The target was a bacterial protein containing an N-acetyltransferase domain.

Target sequence: MNIILETKRTYLRELTVADAKSFYDLNLDEEVIKFTGDVAFASINHAKEFLENYDHYQKYGIGRWAVIHKESQEFLGWCGIKFTPKNNEYDIGFRFFKKYWNKGFATETAKACVDYGLKTLELPKIVGRAMKANKASIKVLEKIGLQYEHDFDFDGNVGVIYSTKKIC

The site comprised the target's N-terminal segment (M1 to I4), the acidic E14, the stretch from Y57 to I62, a largely aromatic patch (F83, P85, N88, Y90), and a helix end and loop running from Y116 to P124.

Starting binder, 78 residues: SQKEELLEILKEVDPEFYEEVKDLENVTPGFLFLHLLKFAFKYIKDEEERERALKKLIEWAKKHGRSYRYEGGVVYIR

Computed backbone of the complex, before any changes:
């Protein structure tokens, strides 16, 4: 059993190449990737290659994790903390299949990831980035306790940065 | 300091990562402890090198009242 984090309804584990079909399907949905700046994978094999080359776990011990529903064992999406050394920055990110939207999964899992980063890893600050137009993601960032900091350029679109306060 | 001690271990164990993070204020003892344990258990292939790294990490953990568990291919820290 390779559970990184457990929530009420889900557990989080590392993404593996066995997730390639689900990962491809997740990123094929134009509504899911609408505000991400990403394009869909050309094939399941390209999604597999992406997962094969995803080395964040090896490099930093953290990353984007698969979110698995406990009861059904379905792959709901991914959620986790990314470290960007050049910016000295940790960011929370999440992406879920549309059928699991508005059921609290993003909030539930992102909150657990943020708590892990702040409490277990003692990280001083975690940010969340979203296009300003992505109201749903911004709402999740607010619900997990992040506060607006400032705007930034998100690939030619207006983006927002939210962040945590240090927990003492 | 806790961080400085872990950075010394990192310099020996994963010098490329050490150079990347040695001057970053947001790199914490918790983050380094997790990284080093995961690196030692999963990415150091030479048994003697791995055992030397783990010995240093265990000694550091005892000194600072920290603990870990390695179970199912996952490192858990406290």
């Amino acid at each position: 059993m390779n559970i990184i984090l457990e929530t009420k309804r889900t557990y989080l584990r590392e993404l593996t190449v066995a997730d390639a079909k689900s990962f491809y399907d997740l990123n094929l949905d134009e509504e899911v990737i609408k505000f991400t700046g990403d394009v869909a994978f050309a094939s399941i094999n390209h999604a597999k290659e992406f997962l094969e080359n995803y080395d964040h776990y090896q490099k930093y011990g953290i990353g984007r994790w698969a979110v698995i529903h406990k009861e059904s064992q379905e792959f709901l999406g991914w959620c986790g903390i990314k470290f960007t050394p050049k910016n000295n920055e940790y960011d929370i990110g999440f992406r879920f299949f549309k059928k699991y939207w508005n059921k609290g999964f993003a909030t539930e899992t992102a909150k657990a990831c943020v708590d892990y980063g702040l409490k277990t890893l003692e990280l001083p600050k975690i940010v969340g980035r979203a296009m300003k137009a992505n109201k749903a993601s911004i709402k999740v960032l607010e619900k997990i306790g992040l506060q607006y900091e400032h705007d930034f350029d998100f690939d030619g679109n207006v983006g927002v940065i939210y962040s945590t306060k240090k927990i003492c | 300091s806790q961080k400085e001690e872990l950075l010394e271990i990192l310099k020996e164990v994963d010098p490329e990562f050490y150079e990347e993070v040695k001057d970053l204020e947001n790199v914490t003892p918790g983050f380094l402890f997790l990284h080093l344990l995961k690196f030692a258990f999963k990415y150091i292939k030479d048994e003697e090198e791995r055992e030397r790294a783990l010995k240093k990490l265990i000694e550091w953990a005892k000194k600072h009242g920290r603990s870990y568990r390695y179970e199912g291919g996952v490192v858990y820290i406290r």

All structures were computed, and the effect of each mutation was inferred from a prediction, not measured. Every mutation was made in the binder, starting from the best design so far, called the incumbent.

The first mutant was V74N, at a strand valine that rested against target N2 and I4. With it, the binder appeared in the model to bind about as tightly. Asparagine gave up I4 but hydrogen-bonded to the backbone of target I3, probably an even trade. The starting design stayed the incumbent.

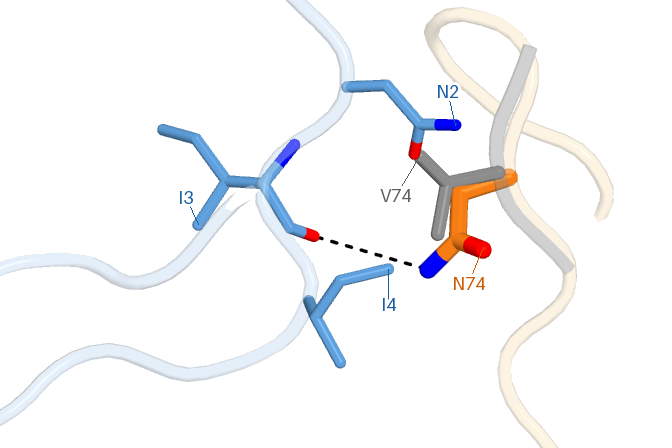
V74N beside target N2, I3 and I4, with the old side chain gray, the new one orange and target residues blue. Throughout, dashed lines are the polar contacts of just the one model drawn; the text counts only contacts that most of the models share.

V27A shortened a loop residue that lay against target F83. It was predicted to reduce affinity sharply and was dropped. Alanine only grazed target N88 and Y90, and binder G30 lost its backbone hydrogen bond to target E122. Valine's branched side chain probably seated this loop on the aromatic patch.

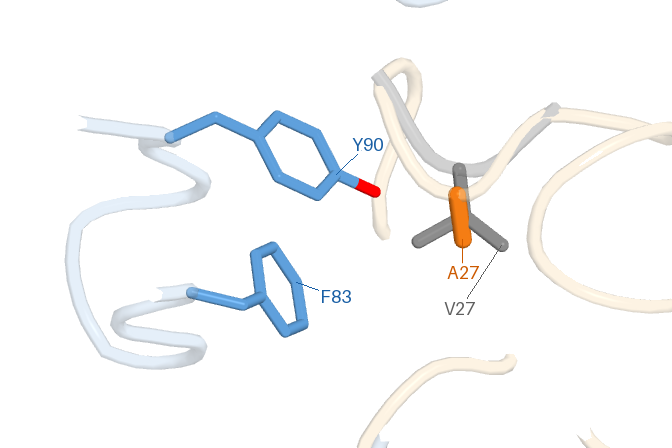
V27A with target F83 and Y90.

L34Q, K38E and Y76W came together. Binder L34 had touched target L121, K38 had formed a salt bridge with target E14 and leaned on Y57, and Y76 had hydrogen-bonded to the target's I3 backbone. The set weakened predicted binding and was discarded. Glutamine still reached L121, but tryptophan found no lasting partner and glutamate sat near the like charge of E14. Repulsion was a plausible contributor, though its share could not be separated.

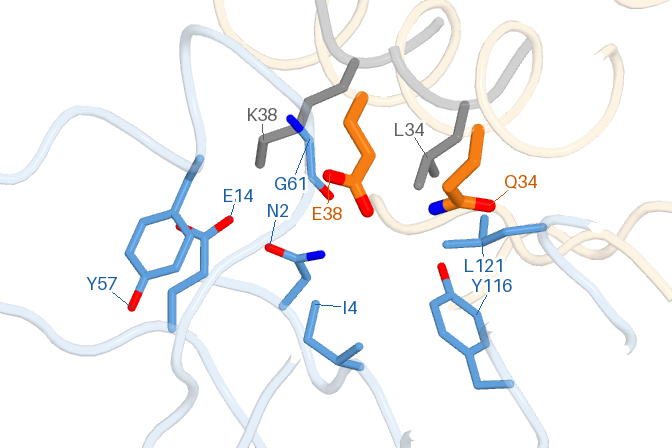
K38E and L34Q among target residues including E14, Y57 and L121.

L34W enlarged the leucine that met target L121. The modelled binder appeared to bind less tightly, so leucine stayed. Tryptophan reached target T120 as well, but binder F31 lost target F83, and binder N26 lost a backbone hydrogen bond to target N88. The large ring may have displaced its neighbours.

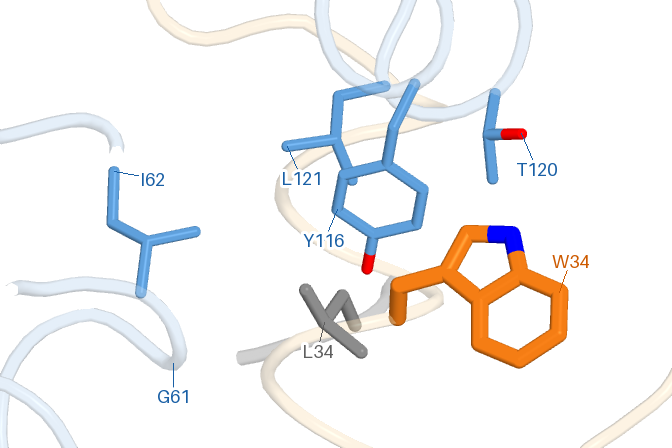
L34W with target I62, Y116, T120 and L121.

E71F changed a strand residue with no consistent target contact. It was predicted to lower affinity greatly and was rejected. The complex could no longer be modelled with confidence, which the contacts did not explain.

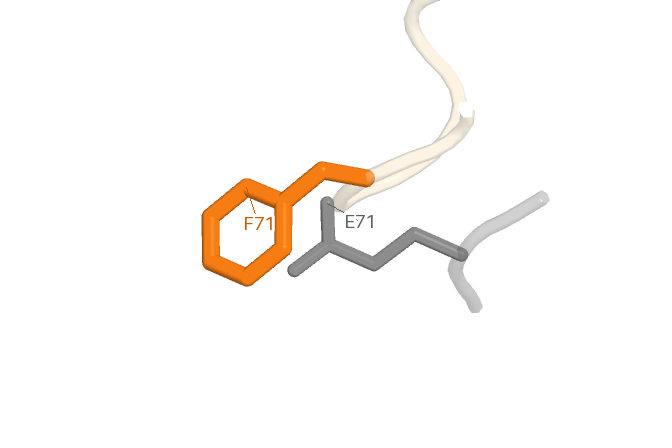
E71F, with no target residue near enough to draw.

Q2E placed a negative charge in the first helix, where glutamine had no regular target partner. It strengthened computed binding and became the incumbent. Glutamate had no partner either. Acidic residues often stabilize the start of a helix, so the benefit may have been indirect.

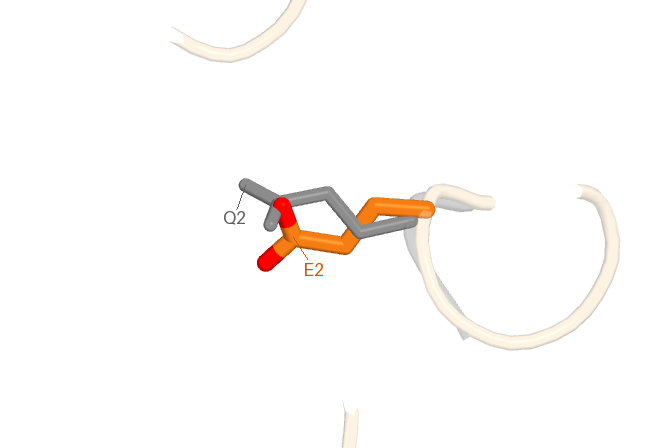
Q2E, with no target residue close enough to show.

K42R replaced a lysine that, in this incumbent, only brushed target E14. With arginine, the binder appeared in prediction to bind more tightly, and the mutation was carried forward with Q2E. Binder R42 formed a salt bridge with E14, and binder V21 came against target F83. Arginine's long reach and broad charged group probably suited the carboxylate better.

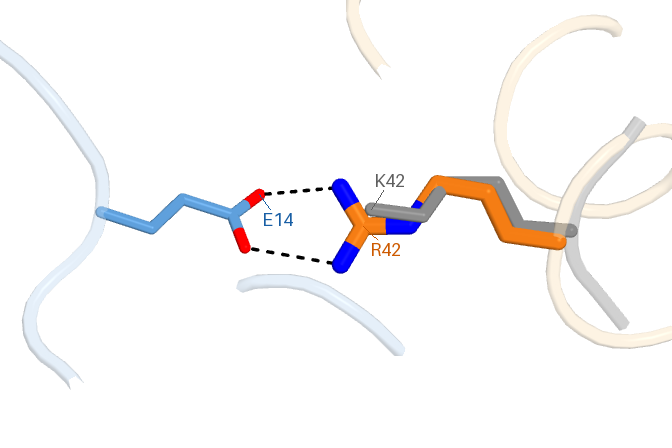
K42R with target E14.

The next mutant combined H35Y, K45E and V74N. Binder H35 had hydrogen-bonded to the backbone of target K59 and lain against Y60, K45 had no stable target contact, and V74 had touched target N2 and I4. The combination was predicted to cut affinity severely and was set aside. No reliable arrangement emerged. V74N had been neutral earlier, which cast suspicion on the other two mutations.

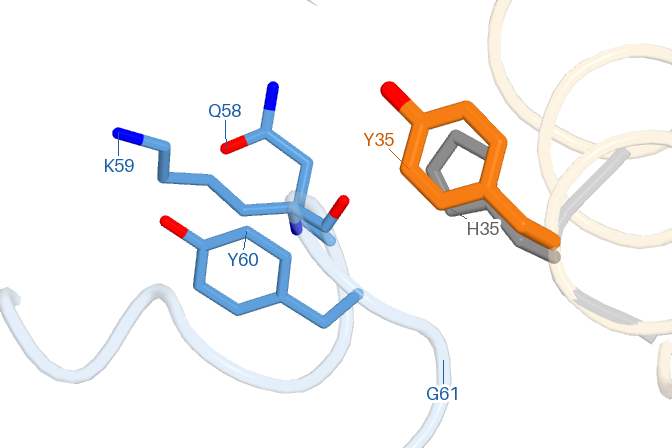
H35Y with target Q58, K59, Y60 and G61.

L24E, N26D and G30A altered the loop and the start of the third helix. Binder L24 had covered target P85 and N88, N26 had hydrogen-bonded with target N88 and Y90 and touched P124, and the G30 backbone had bonded to target E122. Together they greatly weakened predicted binding and were not kept. The complex had no dependable model. Charging a close-fitting loop or crowding the glycine position could each have been costly.

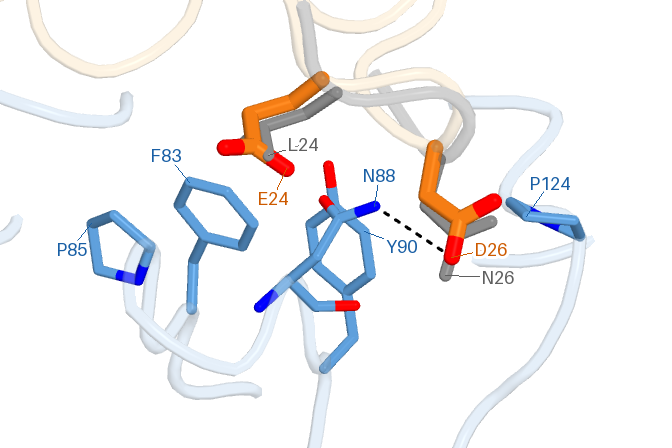
N26D and L24E with target F83, P85, N88, Y90 and P124.

N26D was then joined with L34F and Y76I. The original residues had engaged target N88, Y90 and P124, target L121, and the target's I3 backbone, respectively. This binder appeared, by computation, to bind far less tightly, and the incumbent stood. Its placement was uncertain. Aspartate and isoleucine both lack the side-chain hydrogen-bond donors they replaced, but no single mutation could be blamed.

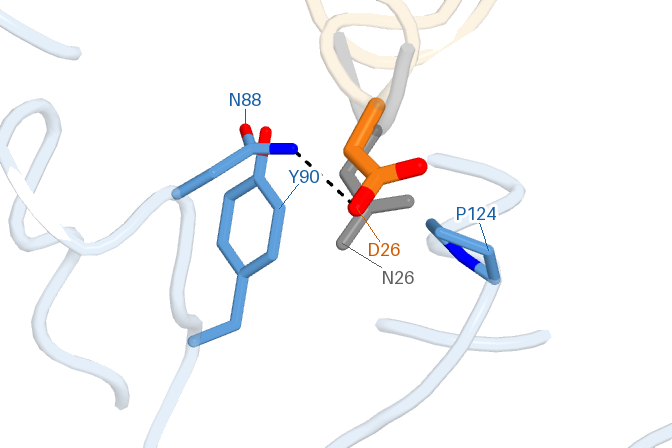
N26D with target N88, Y90 and P124.

Y76R changed only the tyrosine that bonded to the target's I3 backbone. It was predicted to reduce affinity steeply and was abandoned. No trustworthy complex resulted. Arginine can donate hydrogen bonds too, so the position probably depended on a hydroxyl held in place by a rigid ring.

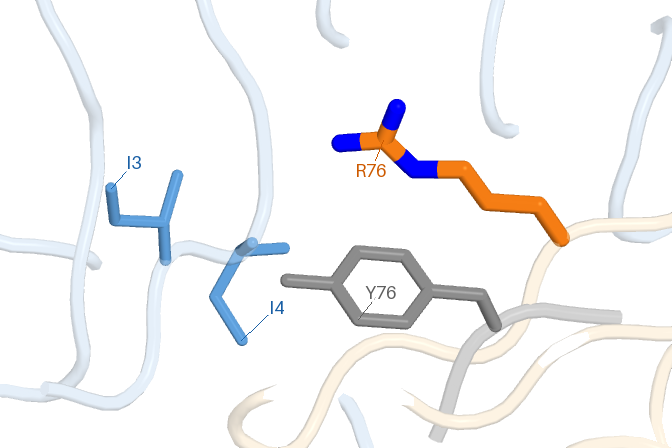
Y76R with target I3 and I4.

H35Y was next made alone, replacing the histidine that bonded to the backbone of target K59 and touched Y60. It weakened modelled binding substantially and was not adopted. Tyrosine lay against K59 and Y60 without the hydrogen bond, while binder F31 lost target I62 and binder V21 lost target F83. The larger ring may have fitted poorly among these particular neighbours.

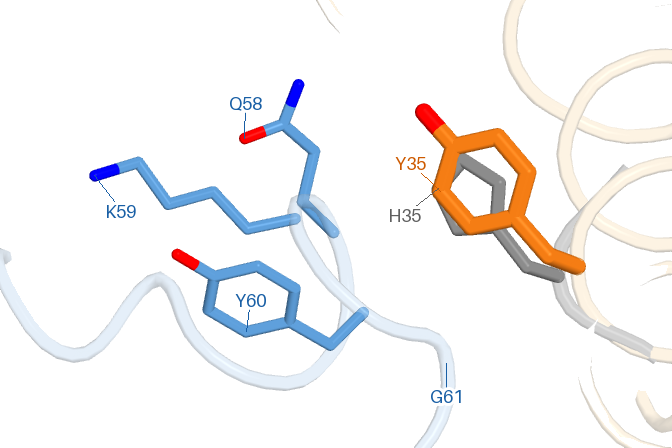
H35Y with target Q58, K59, Y60 and G61.

V74N was also made alone on this incumbent, whose valine still touched target N2 and I4. The binder appeared in the model to bind about as tightly, so valine remained. Asparagine kept both contacts and bonded to the target's I3 backbone. The position evidently tolerated either side chain.

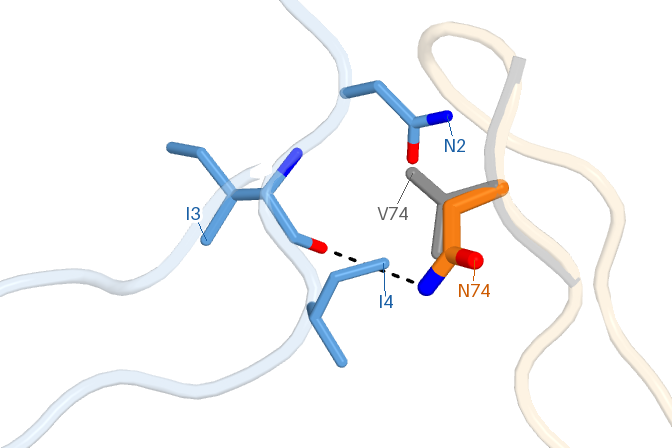
V74N with target N2, I3 and I4.

E25Q, L34F and R42Y followed. Binder E25 had skimmed target N88, L34 had touched target L121, and R42 had paired with target E14. The mutant was predicted to lose much affinity and was discarded. Glutamine still only skimmed N88, phenylalanine added target Y116, and tyrosine exchanged the salt bridge for contact with target N2. Binder F31 lost target I62 and F83. Both the missing charge and the bulk at position 34 were plausible causes.

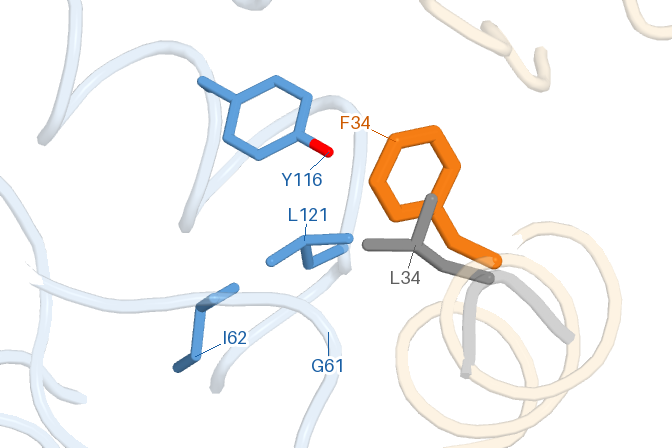
L34F with target G61, I62, Y116 and L121.

Another mutant combined H35Y, L36A and V74N. Binder H35 had engaged target K59 and Y60, L36 had no persistent target contact, and V74 had met target N2 and I4. The combination strengthened predicted binding, and all three mutations were kept. Binder Y35 lay against target K59 and Y60, N74 bonded to the target's I3 backbone, and binder E20 gained packing against Y60. Since H35Y had fared badly alone and beside K45E and V74N, shrinking residue 36 may have let the helix settle so that tyrosine fitted. L36A was never tested alone, however.

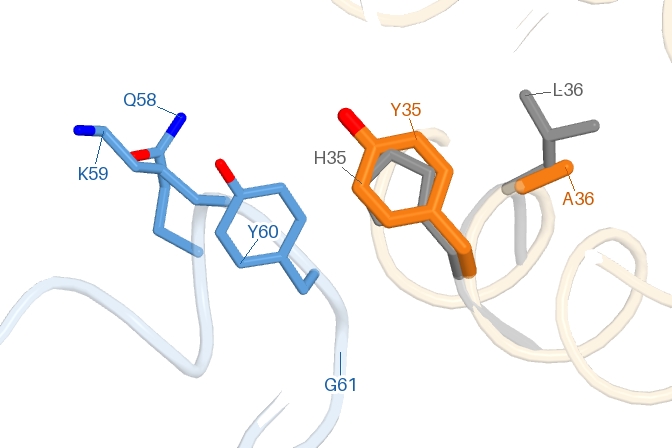
H35Y and L36A with target Q58, K59, Y60 and G61.

The best design overall carried Q2E, H35Y, L36A, K42R and V74N. It was predicted to bind far better than the starting design, with a confidently modelled interface.

Final binder: SEKEELLEILKEVDPEFYEEVKDLENVTPGFLFLYALKFAFRYIKDEEERERALKKLIEWAKKHGRSYRYEGGNVYIR

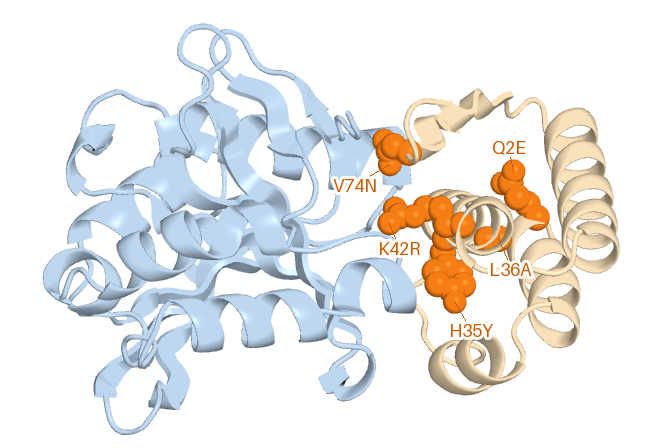
The whole final complex, with the target pale blue, the binder pale orange and side chains that differ from the start as orange spheres.

The predictions favored a closely fitted hydrophobic centre: binder V27 on target F83, leucine at binder position 34 on target L121, and binder F31, never varied, among target Y60, I62, F83 and Y90. Around it, they favored arginine at binder position 42 for target E14 and tyrosine at 76 for the target's I3 backbone. Binder L24, N26, G30 and K38 seemed best retained, although they were changed only in groups. Away from the interface, glutamate was preferred at binder position 2.

Binder position 74 accepted valine or asparagine, whereas tyrosine at 35 was favored only alongside A36 and N74. The predictions argued against alanine at binder position 27, large rings at 34, arginine at 76, phenylalanine at 71 and, less certainly, negative charge facing target E14.